Designing a nanobody against Arabidopsis glycosyltransferase family protein 64 C3

A surface rich in charged side chains poses an awkward chemical problem: those groups are well solvated, and a binder must compensate for the water it strips from them. The site considered here, on glycosyltransferase family protein 64 C3 from Arabidopsis thaliana, mixed arginines and acidic residues with a few nonpolar ones, mostly on helices and loops. All structures and effects on binding were computed with a model, and none was measured.

Target sequence: DPDPCDATNQREFQKLRSDQITVLINGYSEYRIPLLQTIVASYSSSSIVSSILVLWGNPSTPDQLLDQLYQNLTQYSPGSASISLIQQSSSSLNARFLPRSSVDTRAVLICDDDVEIDQRSLEFAFSVWKSNPDRLVGTFVRSHGFDLQGKEWIYTVHPDKYSIVLTKFMMMKQDYLFEYSCKGGVEMEEMRMIVDQMRNCEDILMNFVAADRLRAGPIMVGAERVRDWGDARNEEVEERVRDVGLSSRRVEHRKRRGNCIREFHRVMGKMPLMYSYGKVVNSVGEQGLCRKAGKLVFCDRD

Starting nanobody sequence: EVQLVESGGGLVQPGGSLRLSCAASGFTFSDYWMSWVRQAPGKGLEWVADISGSGGYTGYVDSVKGRFTISRDNAKKSLYLQMNSLRAEDTAVYYCARVLFEGGNNEGWEDHRGQGTLVTVSS

The two are predicted to dock like this:
Amino acid sequence: DPDPCDATNQREFQKLRSDQITVLINGYSEYRIPLLQTIVASYSSSSIVSSILVLWGNPSTPDQLLDQLYQNLTQYSPGSASISLIQQSSSSLNARFLPRSSVDTRAVLICDDDVEIDQRSLEFAFSVWKSNPDRLVGTFVRSHGFDLQGKEWIYTVHPDKYSIVLTKFMMMKQDYLFEYSCKGGVEMEEMRMIVDQMRNCEDILMNFVAADRLRAGPIMVGAERVRDWGDARNEEVEERVRDVGLSSRRVEHRKRRGNCIREFHRVMGKMPLMYSYGKVVNSVGEQGLCRKAGKLVFCDRD
Amino acid sequence: EVQLVESGGGLVQPGGSLRLSCAASGFTFSDYWMSWVRQAPGKGLEWVADISGSGGYTGYVDSVKGRFTISRDNAKKSLYLQMNSLRAEDTAVYYCARVLFEGGNNEGWEDHRGQGTLVTVSS
């Protein structure tokens, strides 16, 4: 698609499919191909998934390897979802949010090649999204905060609130692809350049876009089973640098994401991120514990 | 294909200085963050420092802050590590590495590294 911002890529909401989602999943590392294949197979088995677009971001990957990857993806994913492998024309992380004419669903799921949630939880997330189609819905959250001592915005985790959904699992209205990639003029151009310079923070920028447009925070949903291979403590032992020094690299990573927040705030001239409180879970049977007649019992039981 | 060749290691006395170099080829050097990692005898790998593609952002492990400076010259496709005030605990094989970031929330990891250059700090 030579012009992803062409008007033909911005379809009317009412004409898009409402009963299914399109999965956009990044791939880059040859070493992660087995994980990628597992995740694609898992999500393709769900009746709510119309199509899966594997967005391959490594420009150095030989065509022969990409052909083999495509064959494996289709061979090991016998569900009804269509599977496409798209070699991206650049290594820019912004490219994961490009609008695409092949996306014919109201909702898109943005996800990484190293995190999987179970099918029932995927379908639950879609149910929550359908009730809140303008909100970002995801299973992994973080927060912005203001560090009073340093007098600056930071990237952090709060125990009781959040404002940022991670691309590990981020379900959203397809329109946000256009908002991120095609709109916002010189401000968005500068912020996308910051993402390119950092090779980081495209997820944070999408949260800025959604929060600014909606004036509301995202929604966290619970998942029944999560497999997160991106946590280095869970990967196979190897002579990679992940075995040693990870705590120092983790601190530096957090500082860099805080720098992105500060830069986006500077460029926009405001802080559009808003806090959300609470997690939506797939359970209606128990409301917590209450004291009744001296005994501790579930509140919603007779 | 991706090649990274380190040089500049050697024997130096405590308090001395060394400058490591790394020649890169087989990829668009300026597009990637680069790092130095080291491995002390009998130990695992330790991340030392990294630098953005443009050179505008750097990071260091606490034990080397103020003593080591990472830099790059994109025209020469070269990465450098200036090591000052060297200590015995800096003795290690130092590797130049390309850093892979696969999405906005990951910490990055080294997908290619060179053969290494030995730095020995001994009195």

Residues were numbered sequentially along each chain, without an antibody scheme. In the starting model, the first running best, binder Trp33 lay against target Met198, Arg199 and Arg256. Binder Asp50, Glu102, Glu107 and Glu110 formed salt bridges with target Arg256, Arg32, Arg250 and Arg249, respectively.

1. F101D/E110I probably lowered predicted affinity. In the binder's CDR3, Phe101 had rested against target Arg199, whereas Asp101 formed a salt bridge with it and touched target Leu93. Binder Ile110 traded the bridge to target Arg249 for contact with target Val241. The pose shifted and binder Glu102 lost its salt bridge too, but neither mutation could be blamed alone.

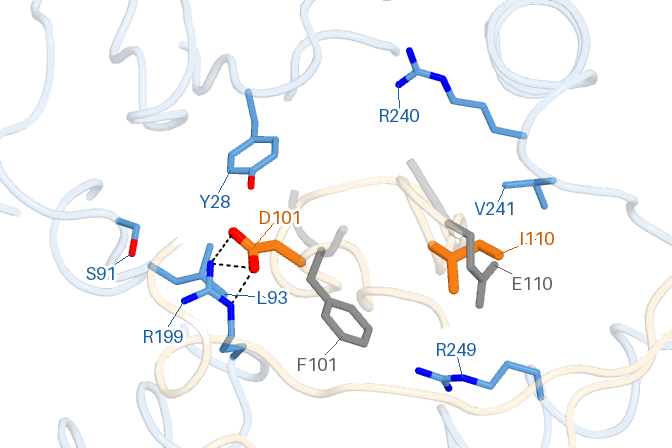
F101D/E110I near target Leu93, Arg199, Val241 and Arg249, with old side chains gray, new ones orange and target residues blue. Only one of the repeated predictions is pictured each time, with dashes for its possible hydrogen bonds; some don't hold up in repeat predictions, and the text doesn't count them.

2. G104P/E110L was predicted to be tolerated, with no clear gain, so the running best stayed. The backbone of binder Gly104 had hydrogen-bonded to target Glu202 and Arg257; proline instead lay against target Arg96, Asp112 and Glu202. Binder Leu110 only grazed target Arg249, but binder Asp50 picked up a salt bridge to that arginine, perhaps offsetting the one lost.

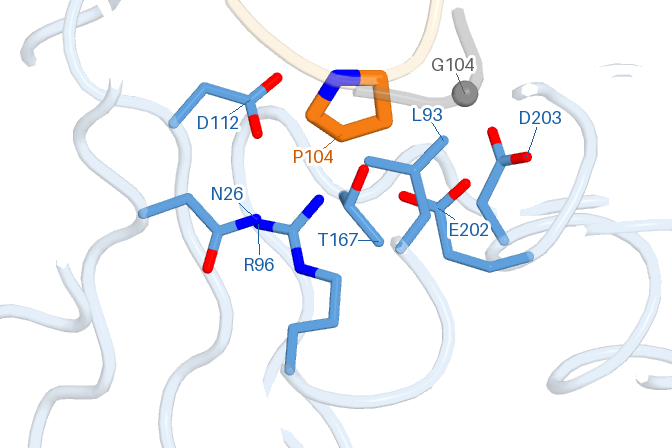
G104P with target Arg96, Asp112 and Glu202.

3. With W33K/E107R, predicted affinity held about level, and the pair was not kept. In CDR1, binder Lys33 gave up the tryptophan's packing and hydrogen bond and sat near the like charges of target Arg249 and Arg256. Binder residue 107 exchanged its bridge to target Arg250 for bridges to target Asp112, Asp113 and Asp114. Because the nanobody docked differently, this candidate said little about either mutation in the original pose.

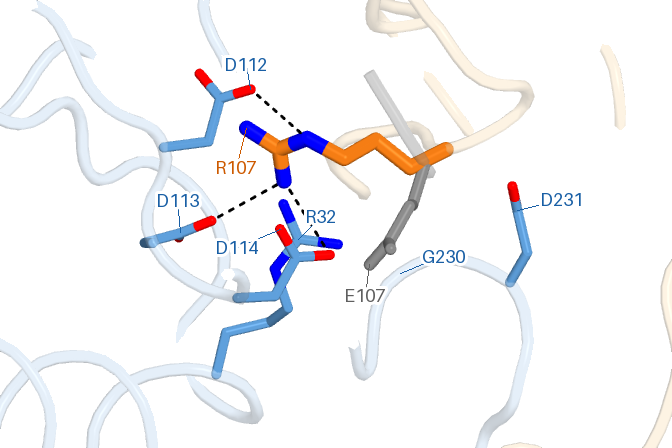
E107R with target Arg32, Asp112, Asp113 and Asp114, the old binder overlaid on the new pose.

4. V99E/E110F made the modelled interaction stronger and became the running best. Binder Val99 had scarcely reached target Arg249, whereas Glu99 formed salt bridges with both it and target Arg256. Binder Phe110 replaced a bridge to that same Arg249 with packing against it. An acid at position 99 plausibly suited these two helical arginines, although the mutations were not tested separately.

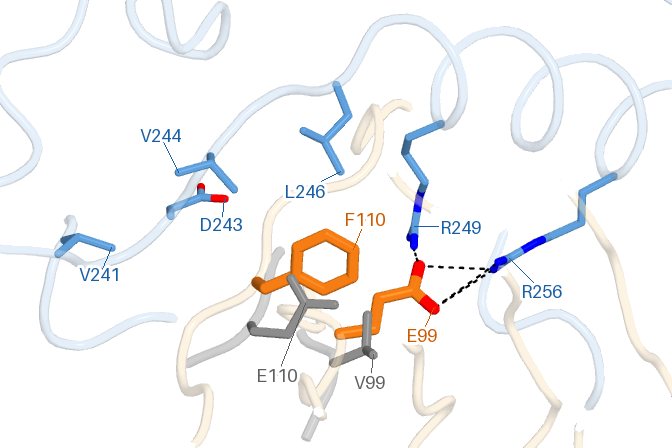
V99E/E110F with target Val244, Leu246, Arg249 and Arg256.

5. For D50A/E99V, predicted affinity fell sharply. Binder Asp50, in CDR2, and Glu99 had both paired with target Arg256, and the latter with target Arg249 as well. With both carboxylates removed, the nanobody could not be placed reliably, which suggested that these charges anchored it.

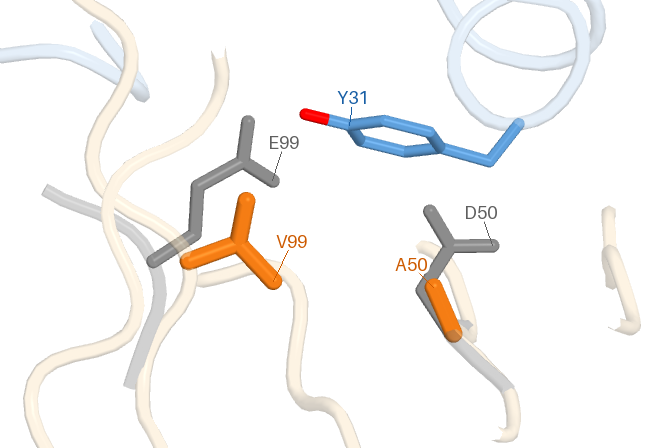
D50A/E99V with target Tyr31, the old binder overlaid on the new pose.

6. D50I/E99V was predicted to be severely damaging. The same two binder acids were lost, and again no dependable pose emerged. A larger nonpolar side chain at position 50 apparently did no more than alanine to replace the pairing with target Arg256.

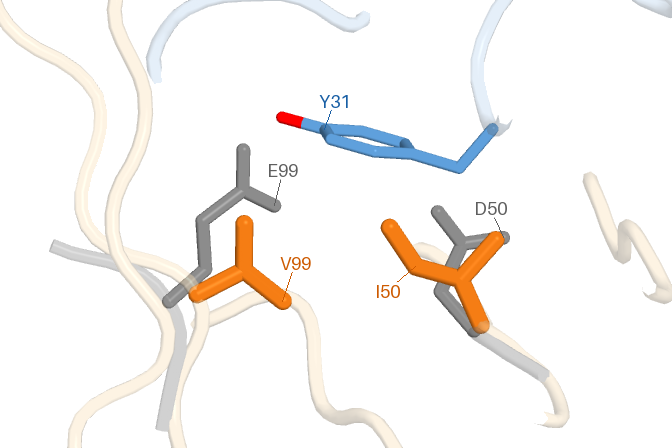
D50I/E99V with target Tyr31, the old binder overlaid on the new pose.

7. F101E made the modelled interaction weaker. The ring of binder Phe101 had contacted target Tyr28, Ser91 and Arg199. In a shifted pose, glutamate touched target Tyr28 and Leu93 but formed no salt bridge. Together with the aspartate in candidate 1, this suggested that aromatic packing served here better than an acid, despite the nearby arginine.

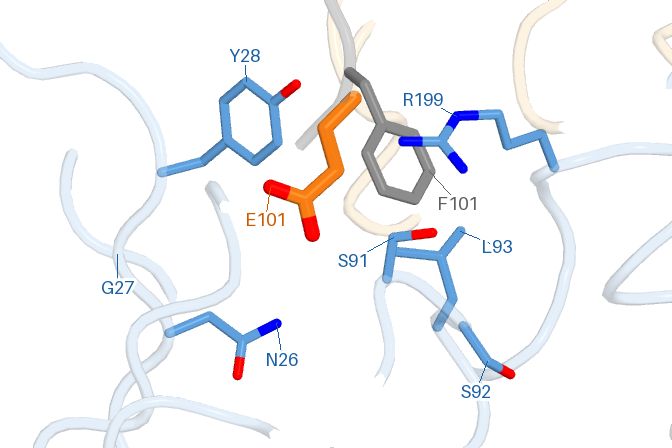
F101E with target Tyr28, Ser91, Leu93 and Arg199.

8. With D50K, predicted affinity decreased greatly. Binder Asp50 had bridged to target Arg256 while lying close to target Glu252, so a lysine might have suited the latter. No trustworthy pose resulted, however, even with binder Glu99 retained. Pairing with the arginine therefore seemed to outweigh any repulsion from the neighboring acid.

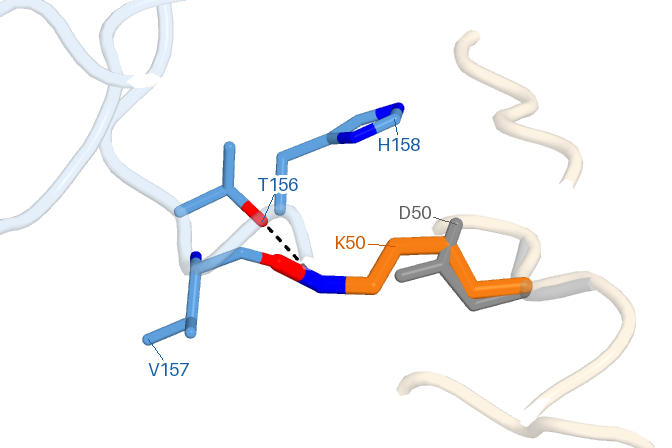
D50K with target Thr156, Val157 and His158, the old binder overlaid on the new pose.

9. N106Q was predicted to be highly advantageous and joined V99E/E110F in the running best. Binder Asn106 had made a backbone hydrogen bond to target His253, while the slightly longer Gln106 merely brushed target Arg32 and His253. These local contacts did not explain the gain. It may have come from the accompanying shift in pose, which brought binder Trp47 against target Val251 and Lys255, and binder Tyr57 against target Gln197, although other contacts were lost.

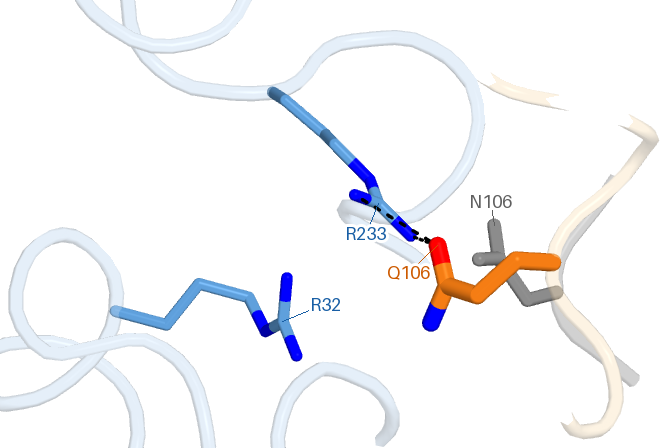
N106Q with target Arg32 and Arg233.

10. After N105M, the modelled interaction probably got weaker. Binder Asn105 had made only glancing contacts, including with target Leu166 and Arg257. Methionine settled against target Asn26, Asp112 and Asp113, and binder Glu102 lost its salt bridge to target Arg32. Covering polar groups with a nonpolar side chain may have cost more than the packing returned.

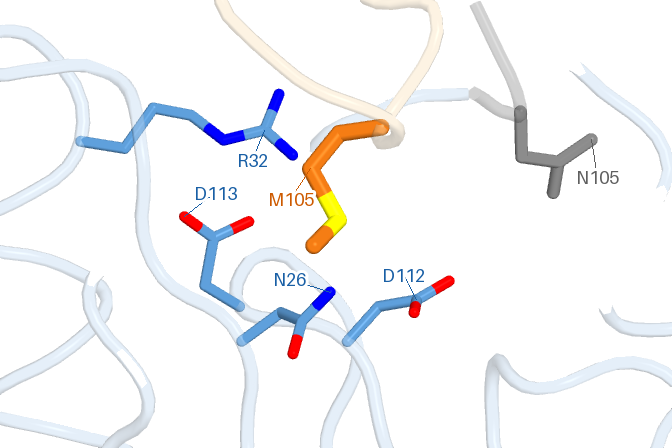
N105M with target Asn26, Arg32, Asp112 and Asp113, the old binder overlaid on the new pose.

11. Y57H caused a large fall in predicted affinity. In CDR2, binder Tyr57 had lain against target Gln197, Met198 and Glu263, hydrogen-bonding to the glutamine and the glutamate. Histidine kept only the methionine contact, and the pose moved. The shorter side chain presumably could not reach both polar partners as the phenol had.

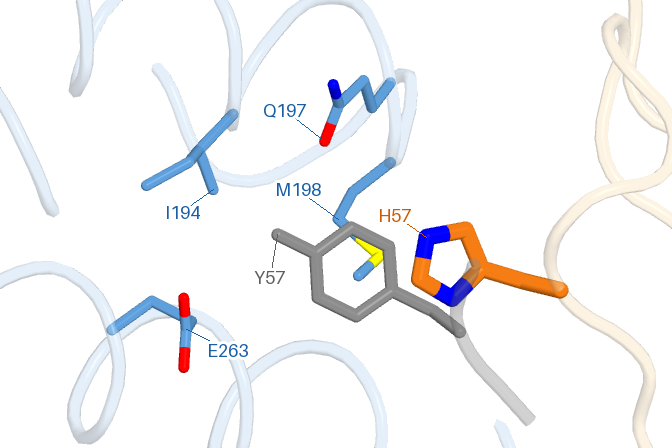
Y57H with target Ile194, Gln197, Met198 and Glu263.

12. G103H was predicted to be damaging. Binder Gly103 had lightly touched target Leu93 and Arg199, whereas histidine met target Asp112 and hydrogen-bonded to it. Yet the pose shifted, separating binder Trp47 from target Lys255 and binder Trp109 from target Arg249. The loop may have needed glycine's small size or backbone freedom.

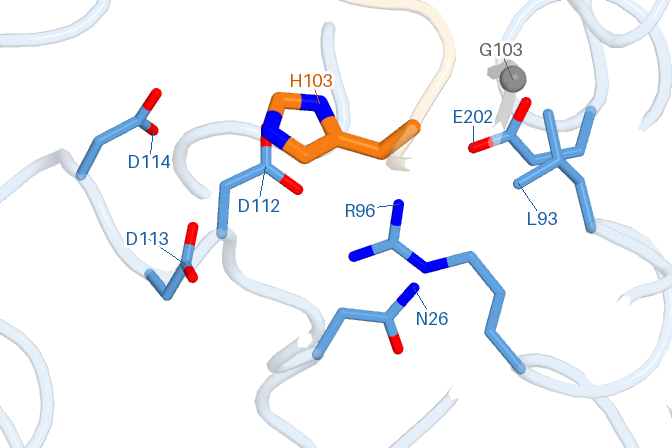
G103H with target Leu93 and Asp112, the old binder overlaid on the new pose.

13. With N105D, predicted affinity decreased. Unlike the loosely engaged asparagine, binder Asp105 formed salt bridges with target Arg142 and Arg257 and hydrogen bonds with target Tyr155 and His253. As the pose shifted, however, binder Trp47 left target Val251 and Lys255. As with methionine at this position, local gains seemed to come at the expense of contacts elsewhere.

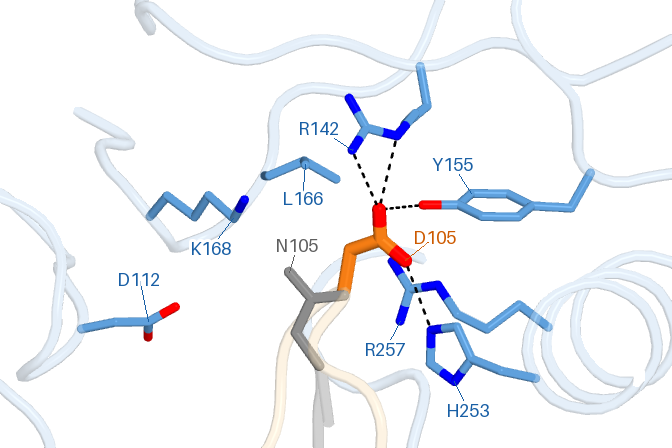
N105D with target Arg142, Tyr155, His253 and Arg257.

14. G59F raised predicted affinity and was kept. Binder Gly59, in CDR2, had lacked any consistent contact with the target. Phenylalanine nestled against target Met198, Lys255, Arg256 and Asn259, probably filling vacant space along the methionine and the aliphatic stems of the basic residues. Binder Asp31 also regained a backbone hydrogen bond to target Arg199.

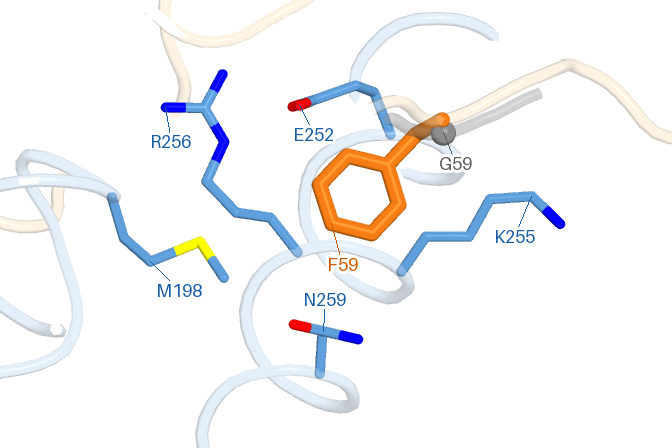
G59F with target Met198, Lys255, Arg256 and Asn259.

The overall best was candidate 14, carrying G59F/V99E/N106Q/E110F. Its interface was modelled with confidence, and its predicted interaction was far stronger than that of the starting nanobody.

Final nanobody sequence: EVQLVESGGGLVQPGGSLRLSCAASGFTFSDYWMSWVRQAPGKGLEWVADISGSGGYTFYVDSVKGRFTISRDNAKKSLYLQMNSLRAEDTAVYYCARELFEGGNQEGWFDHRGQGTLVTVSS

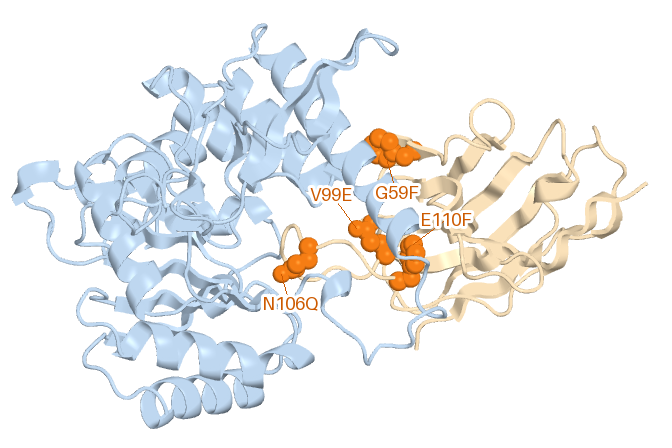
The whole final complex, with the target pale blue, the binder pale orange and side chains that differ from the start as orange spheres.

Overall, the predictions favored acids at binder positions 50 and 99, both paired with target Arg256, with aromatic residues around them. Binder Trp33, Tyr57 and Phe59 shared target Met198, with the tyrosine also hydrogen-bonding to target Glu263, while binder Trp47, in the framework, covered target Val251, Glu252 and Lys255. In CDR3, binder Phe101 lay against target Tyr28, Leu93 and Arg199, and binder Phe110 against target Val244. Single mutations supported the binder's aspartate at 50, tyrosine at 57, phenylalanines at 59 and 101, and glutamine at 106, the last for no evident local reason; the other preferences rested on contacts or paired mutations.

The predictions disfavored removing both central acids, reversing the charge at binder position 50, replacing the tyrosine at 57 with histidine, or putting an acid at 101. They also favored keeping binder Gly103 and Asn105, where the replacements tried won new contacts but disturbed others across the interface.